Student: A phenylalanine stands out on the long helix of our target, a transposase from Arcobacteraceae, with side chains from two binder helices gathered around it.

The target sequence is: MIKCTYIKIPYQTTMVGYKMRQSKYNENQIITILKKIHSGSPVLKTCKDYEISKDTYYSWKKKYSTVLKYFDIIDTLEYENKQLKKMFVDLSIEKNELLSRNSN

The starting minibinder is: MSKLSKLERKYRKAKKKLKKSLKKKNKVLKKLAKAIKKASKKSGKKGVSSSGEEALNLLLPIIKAQMKFNKEILFFLDLDDDDDD

Co-folded model of the target and the binder:
């Protein structure tokens, strides 16, 4: 479950007639956009797709840089945690099977 | 060293690593929650902006729920350590 730490953010409604950088997106949506770019999406293409300026993107990146850092660490820990859970379960099964045979 | 004894050691070692990973994840989740709170307040002088209020209302409960779930797993793993009766 690679994406169990991924925070799902609702789709937002675009304000018609005001394509200004201000108040276009809430913080959840801003963090989602930043996370896409941080994960490898091209900066220029993503900014074009969401109709934000390069300056708006860099302002957001600066504001939320610490948040993005911890998301990266959590994603790494989620992968490690998944592998450790699988190993623990596999050993639990093997231990229980061996105990059952020794009881006979 | 017997086959069961060797397996028991591997089991306890795996449990210890899993507990350590869960504790580390919760520590980072706590830091993430603090970072979100701090970022939400930086846009305003004394208050939280409307968009910052949405982040606090949506993201923080999810983070807290994940931390609580991990603590319940840790509690279960600690019970397994106490079954020497």
């Amino acid at each position: 479950m690679i994406k169990c730490t991924y925070i799902k953010i609702p789709y937002q409604t675009t304000m018609v007639g005001y394509k200004m950088r201000q108040s276009k997106y809430n913080e959840n949506q801003i963090i989602t956009i930043l996370k896409k770019i941080h994960s490898g999406s091209p900066v220029l293409k993503t900014c074009k797709d969401y109709e934000i300026s390069k300056d708006t993107y860099y302002s957001w990146k600066k504001k939320y840089s610490t948040v993005l850092k911890y998301f990266d660490i959590i994603d790494t820990l989620e992968y490690e945690n998944k592998q450790l859970k699988k190993m623990f379960v596999d050993l639990s099964i093997e231990k229980n099977e061996l105990l059952s045979r020794n009881s006979n | 060293m017997s086959k069961l004894s060797k397996l028991e050691r591997k089991y306890r070692k795996a449990k210890k690593k899993l507990k350590k990973s869960l504790k580390k994840k919760n520590k980072v989740l706590k830091k993430l929650a603090k970072a979100i709170k701090k970022a939400s307040k930086k846009s305003g002088k004394k208050g939280v902006s409307s968009s910052g209020e949405e982040a606090l209302n949506l993201l923080l409960p999810i983070i807290k729920a994940q931390m609580k779930f991990n603590k319940e797993i840790l509690f279960f793993l600690d019970l397994d350590d106490d079954d020497d009766d």

How do they meet?

Tutor: That residue is the target's F88. The binder's first helix runs along the target from Y64 to L99, while its second helix touches the target's E27 and its third reaches F88. All the structures and outcomes we discuss are computed predictions, and none comes from an experiment.

Student: The first design makes the binder edits K17→A and L18→W. In helix 1, K17 touches the target's L84, and L18 lies against L84, K85 and F88. What happens?

Tutor: Predicted affinity rises, and this becomes the working design, the one that further edits build on. Both positions keep their partners, and binder A14 gains contact with F88. The broad tryptophan ring may cover this hydrophobic patch better, though either edit could be responsible.

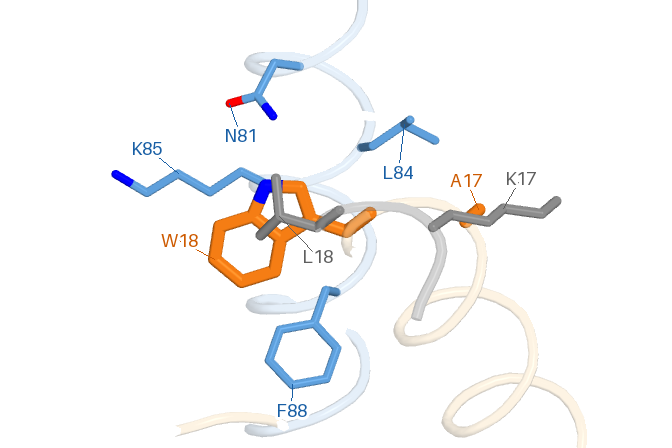
L18→W and K17→A beside target N81, L84, K85 and F88, with old side chains gray, new ones orange and target residues blue. Each close-up shows one of several predicted models, with close polar atoms joined by dashes; a bond that most other predictions lack is treated as absent in the text.

Student: What about L7→I and D81→N? L7 rests against the target's E94, K95 and L98, while D81, in helix 3, has no lasting contact.

Tutor: Predicted affinity holds about level, so the working design stays. I7 keeps the same neighbours, binder N81 remains unengaged, and binder K3 reaches L98. Isoleucine seems to supply much the same greasy surface as leucine.

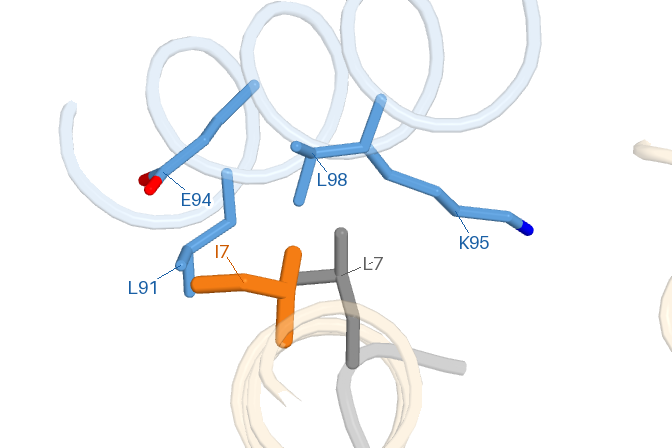
L7→I beside target L91, E94, K95 and L98.

Student: Next come K42→W, A55→F and L59→T. K42, in a loop, grazes target K63. In helix 2, A55 touches target E27 and makes a backbone hydrogen bond to it, while L59 meets F71.

Tutor: There is little change in predicted affinity. W42 lies against K63 and F55 against E27 and I31, but the binder shifts, T59 loses contact, and binder L56 leaves E27 and Y64. Gains and losses may cancel.

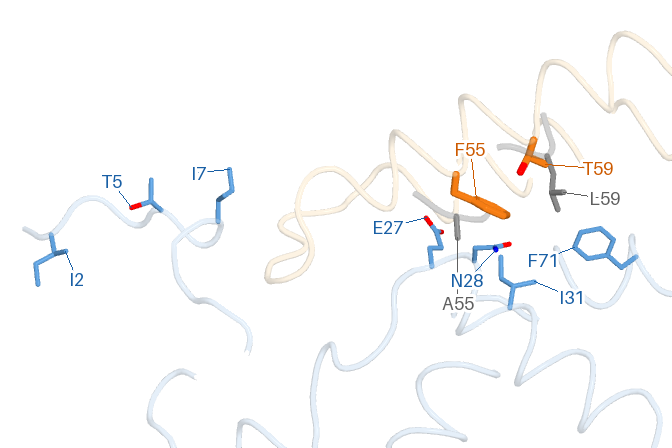
A55→F and L59→T with target residues including E27, I31 and F71.

Student: And L7→V, W18→F and G47→E? L7 touches target E94, K95 and L98, W18 covers L84, K85 and F88, and the loop's G47 has a backbone hydrogen bond to target W60.

Tutor: Predicted affinity is about the same. V7 and F18 keep those partners, with F18 adding target N81, while E47 loses contact and binder A55 no longer rests against E27. A smaller aromatic ring appears sufficient at 18.

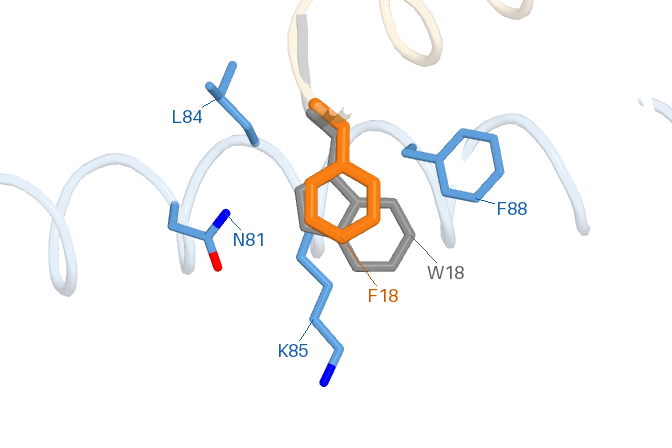
W18→F beside target N81, L84, K85 and F88.

Student: Suppose we take L7→Y and A35→Y. L7 lies by target E94, K95 and L98, and A35, farther along helix 1, by T66, V67 and Y70.

Tutor: Predicted affinity falls sharply. Y7 hydrogen-bonds to E94 but leaves K95, and Y35 meets target I31 and V67. The binder moves, its I36 and A39 losing V67 and Y64. Tyrosine may be too bulky for the close approach at 35, although Y7 could contribute.

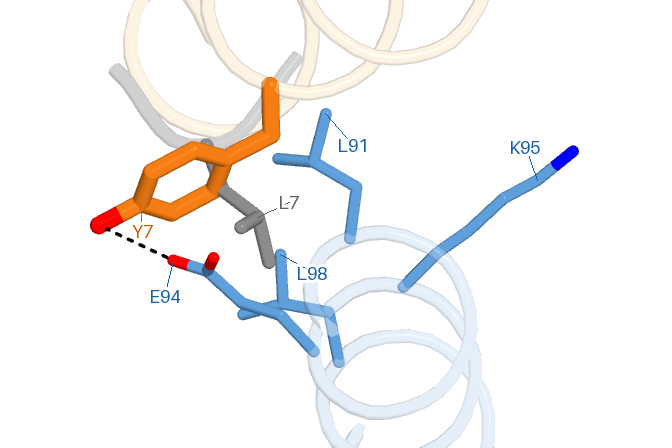
L7→Y beside target L91, E94, K95 and L98.

Student: How do L7→I and W18→F fare with S43→N? L7 and W18 occupy the patches around target L98 and F88, and the loop's S43 just brushes K63.

Tutor: They leave predicted affinity roughly unchanged. I7 and F18 preserve their contacts, N43 hydrogen-bonds to K63, binder K3 reaches L98, and binder L56 meets V67 and F71. The contacts don't explain why these additions bring no clear gain.

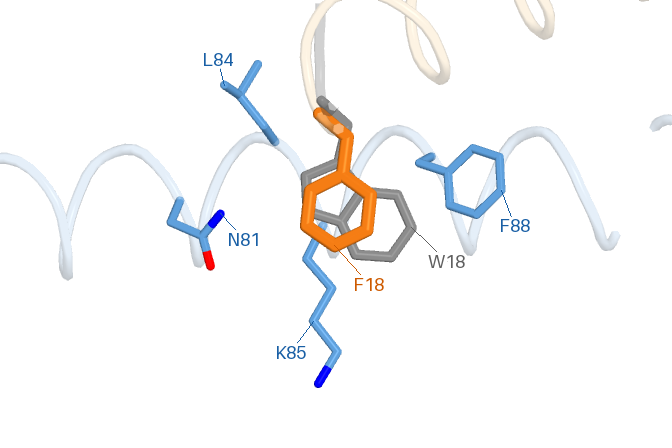
W18→F with target N81, L84, K85 and F88.

Student: What of K10→A and L22→R in helix 1? K10 leans on target L91, and L22 only skims target N81.

Tutor: Predicted affinity falls a long way, and the binder cannot be placed reliably, so there are no new contacts to read. Alanine may remove useful packing by lysine's carbon chain, or arginine may disturb the binder's fold, but both are guesses.

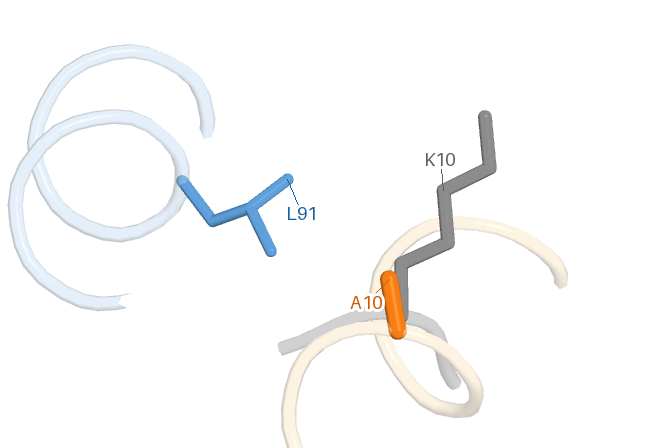
K10→A near target L91, with the variant laid onto the working design's pose.

Student: Then L32→A and V48→A? L32, in helix 1, sits among target V67, Y70 and F71, and the loop's V48 touches I30.

Tutor: Here predicted affinity falls. A32 only grazes Y70, F71 and I74, A48 loses contact, and the binder shifts. Alanine probably leaves the hydrophobic hollow around 32 underfilled, though the loop edit may also cost something.

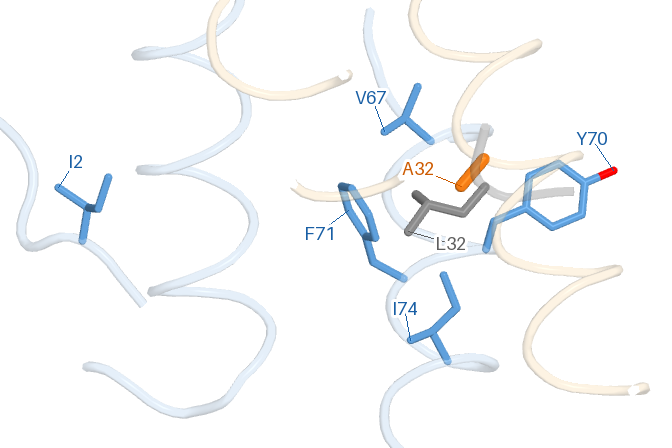
L32→A with target residues including V67, Y70, F71 and I74.

Student: Another design pairs L7→N with A55→Y. L7 has target E94, K95 and L98 as neighbours, and A55 touches and hydrogen-bonds to E27.

Tutor: The fall in predicted affinity is large, and no dependable arrangement emerges. Polar asparagine may suit L98 poorly, or tyrosine may not fit at 55, although phenylalanine is tolerated there alongside other edits.

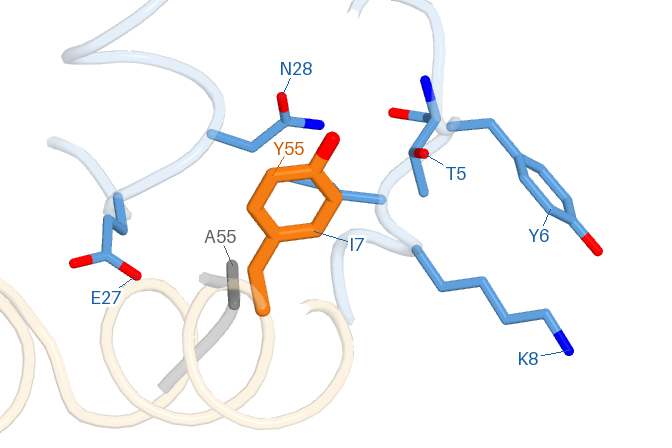
A55→Y near target residues including Y6, E27 and N28, with the variant laid onto the working design's pose.

Student: What about K25→L, V28→A and N70→D? In helix 1, K25 forms a salt bridge with target E78, and V28 touches I73, I74 and L77. N70, in helix 3, has no stable partner.

Tutor: Predicted affinity rises, and all three edits join the working design. L25 lies against I74 and L77, A28 keeps I74, and D70 forms a salt bridge with target K85. The binder resettles, its I36 reaching I31 and its S40 hydrogen-bonding to E27, while its A55 and L56 lose contacts with E27. Hydrophobic cover and the new charge pair plausibly outweigh the lost bridge, but no edit is isolated.

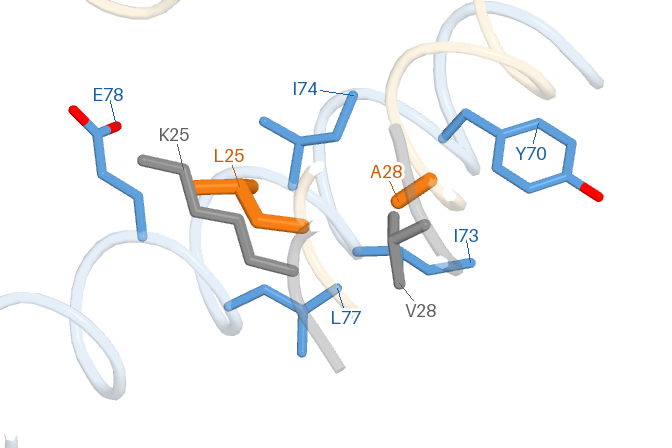
V28→A and K25→L beside target Y70, I73, I74, L77 and E78.

Student: From there, consider E8→P, L32→Y and L77→A. E8 pairs with target K95, L32 nestles among V67, Y70, F71 and I74, and the binder's L77, in helix 3, touches F88.

Tutor: Predicted affinity falls steeply. P8 and A77 make no lasting contact, Y32 loses F71, and the binder shifts. Proline may disrupt helix 1, tyrosine may fit the hollow poorly, and alanine is probably too short to reach F88.

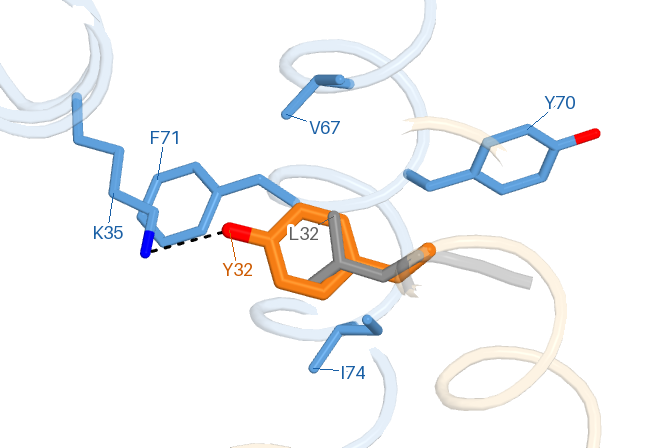
L32→Y beside target K35, V67, Y70, F71 and I74.

Student: And K31→L, L32→E and L77→E? K31 lies along target Y70, L32 fills that same hollow, and binder L77 meets F88.

Tutor: Again predicted affinity falls heavily. L31 keeps Y70, but E32 loses V67 and F71, and E77 leaves F88. As the binder moves, its S21 loses a hydrogen bond to target N81. Placing charges against hydrophobic surfaces is the likely cost.

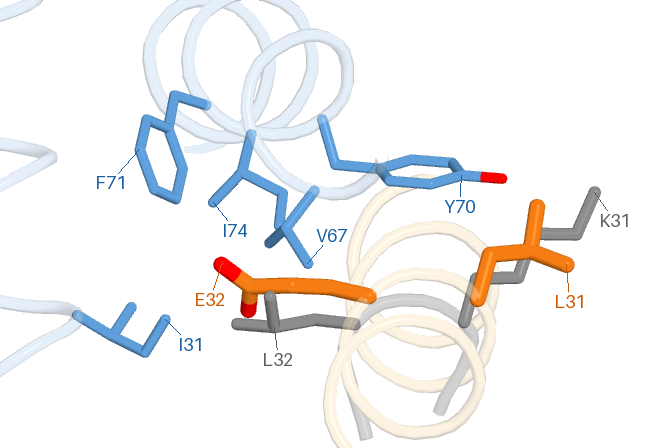
L32→E and K31→L beside target I31, V67, Y70, F71 and I74.

Student: What if L32→E comes with Q66→E instead? L32 touches target V67, Y70, F71 and I74, while Q66, in helix 3, brushes K85.

Tutor: That also brings a large fall in predicted affinity. E32 loses V67, binder L60 leaves F71, and E66 sits near the target's similarly charged E78. Burying a carboxylate at 32 is probably costly, and repulsion may add to it.

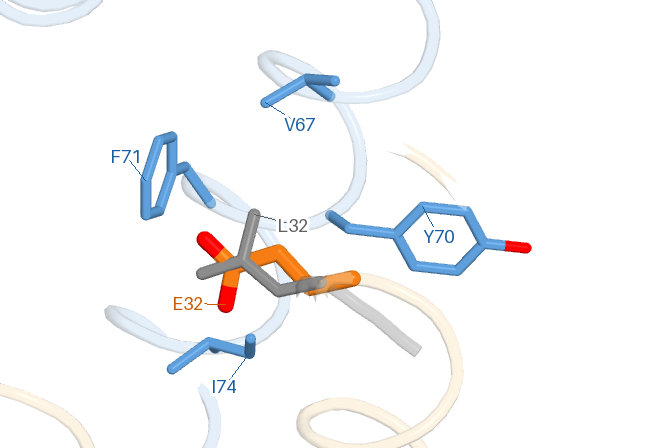
L32→E among target V67, Y70, F71 and I74.

Student: How about L4→Y and L58→I? L4, early in helix 1, touches target L98 and L99, and L58, in helix 2, skims N28.

Tutor: Predicted affinity hardly moves, and the working design stands. Both replacements keep the same contacts. Position 4 lies at the end of the interface, where there may be room for a ring but little to gain.

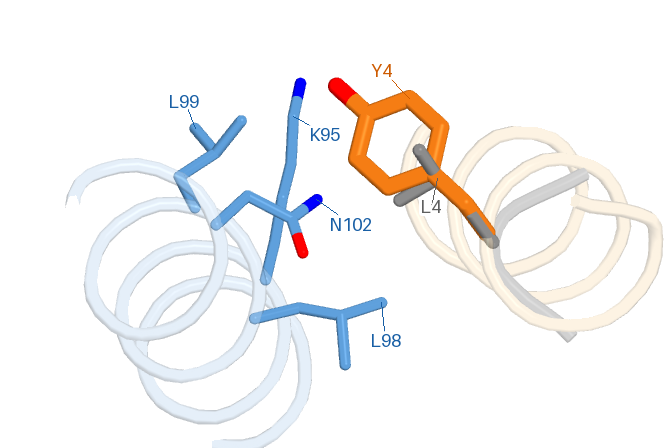
L4→Y beside target K95, L98, L99 and N102.

Student: Next are Y11→M and the reversal L25→K. Y11 contacts target F88, S92 and K95, and L25 contacts I74 and L77.

Tutor: Predicted affinity falls. M11 keeps those partners and adds L91, while K25 regains the E78 salt bridge but loses I74, and the binder shifts. Hydrophobic cover at 25 may be worth more than that bridge, though losing the ring at 11 could matter too.

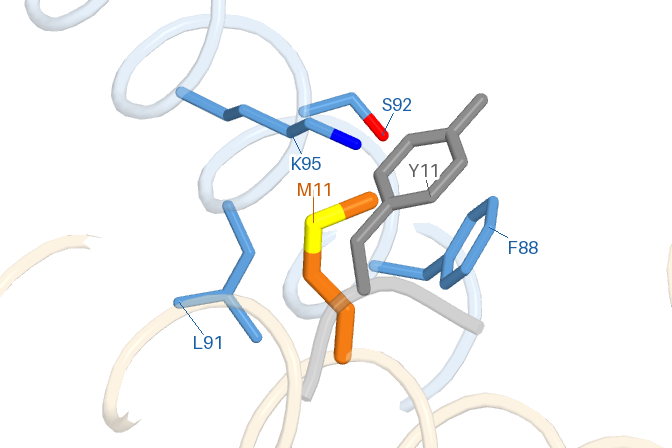
Y11→M beside target F88, L91, S92 and K95.

Student: What follows from E8→D, A28→L and L32→D? E8 pairs with target K95, A28 touches I74, and L32 sits among V67, Y70, F71 and I74.

Tutor: Predicted affinity falls far, and the binder's placement becomes too uncertain to describe. Aspartate in the hydrophobic hollow is a likely cause, but crowding at 28 or a shorter reach at 8 cannot be excluded.

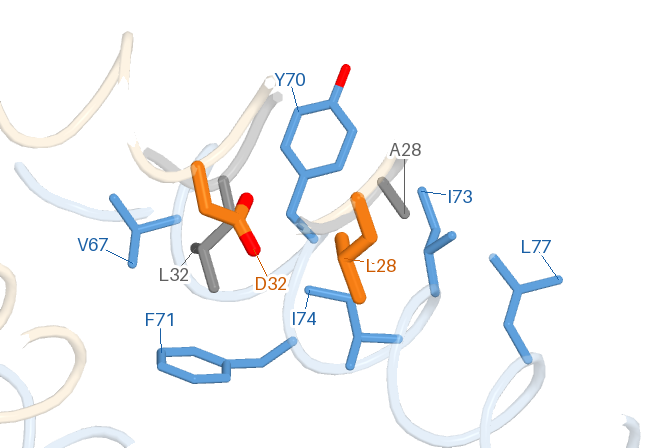
L32→D and A28→L near target V67, Y70, F71, I73, I74 and L77, with the variant laid onto the working design's pose.

Student: And A39→L with Q66→E? A39, late in helix 1, touches target Y64, and Q66 lightly meets K85.

Tutor: Predicted affinity stays about where it is. L39 keeps Y64, though binder A35 and I36 lose V67 and binder S40 loses its bond to E27. E66 again lies near target E78. Its being tolerated here suggests that L32→E drives the fall when those two edits are paired.

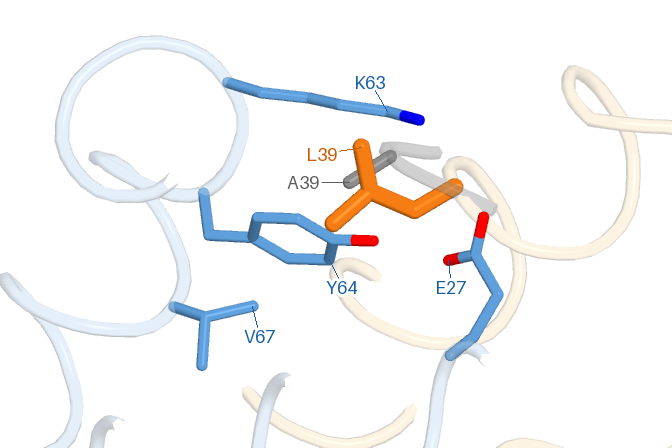
A39→L beside target E27, K63, Y64 and V67.

Student: Which design comes out best overall?

Tutor: The working design carrying K17→A, L18→W, K25→L, V28→A and N70→D. Its predicted affinity is far above the start's, and its interface is modelled with confidence.

Its sequence is: MSKLSKLERKYRKAKKAWKKSLKKLNKALKKLAKAIKKASKKSGKKGVSSSGEEALNLLLPIIKAQMKFDKEILFFLDLDDDDDD

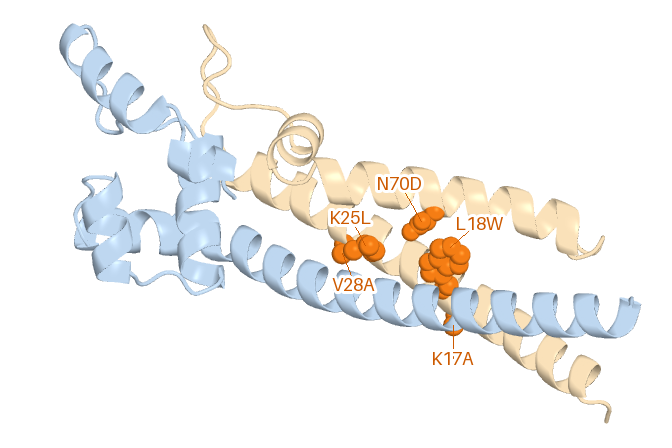
The final complex, with the target pale blue, the binder pale orange and side chains that differ from the start as orange spheres.

Student: So what does this target want from a binder?

Tutor: The predictions favor a long helix covering the target's hydrophobic stripe. The clearest preference is leucine at binder position 32, against target V67, Y70, F71 and I74. Every design that shrinks, enlarges or charges it fares worse, though always alongside other edits.

Around target F88, they favor an aromatic residue at binder position 18, with the binder's Y11 and L77 retained. They also favor leucine at 25 and alanine at 28 facing target I74, together with aspartate at 70 opposite target K85, a set supported only as a group. Binder position 7 appears to accept leucine, isoleucine or valine, and position 4 leucine or tyrosine, while added loop contacts with target K63 bring no clear gain.

The predictions argue most against charges facing the hydrophobic patches and, more tentatively, against a bulky residue at binder position 35 or proline within the first helix.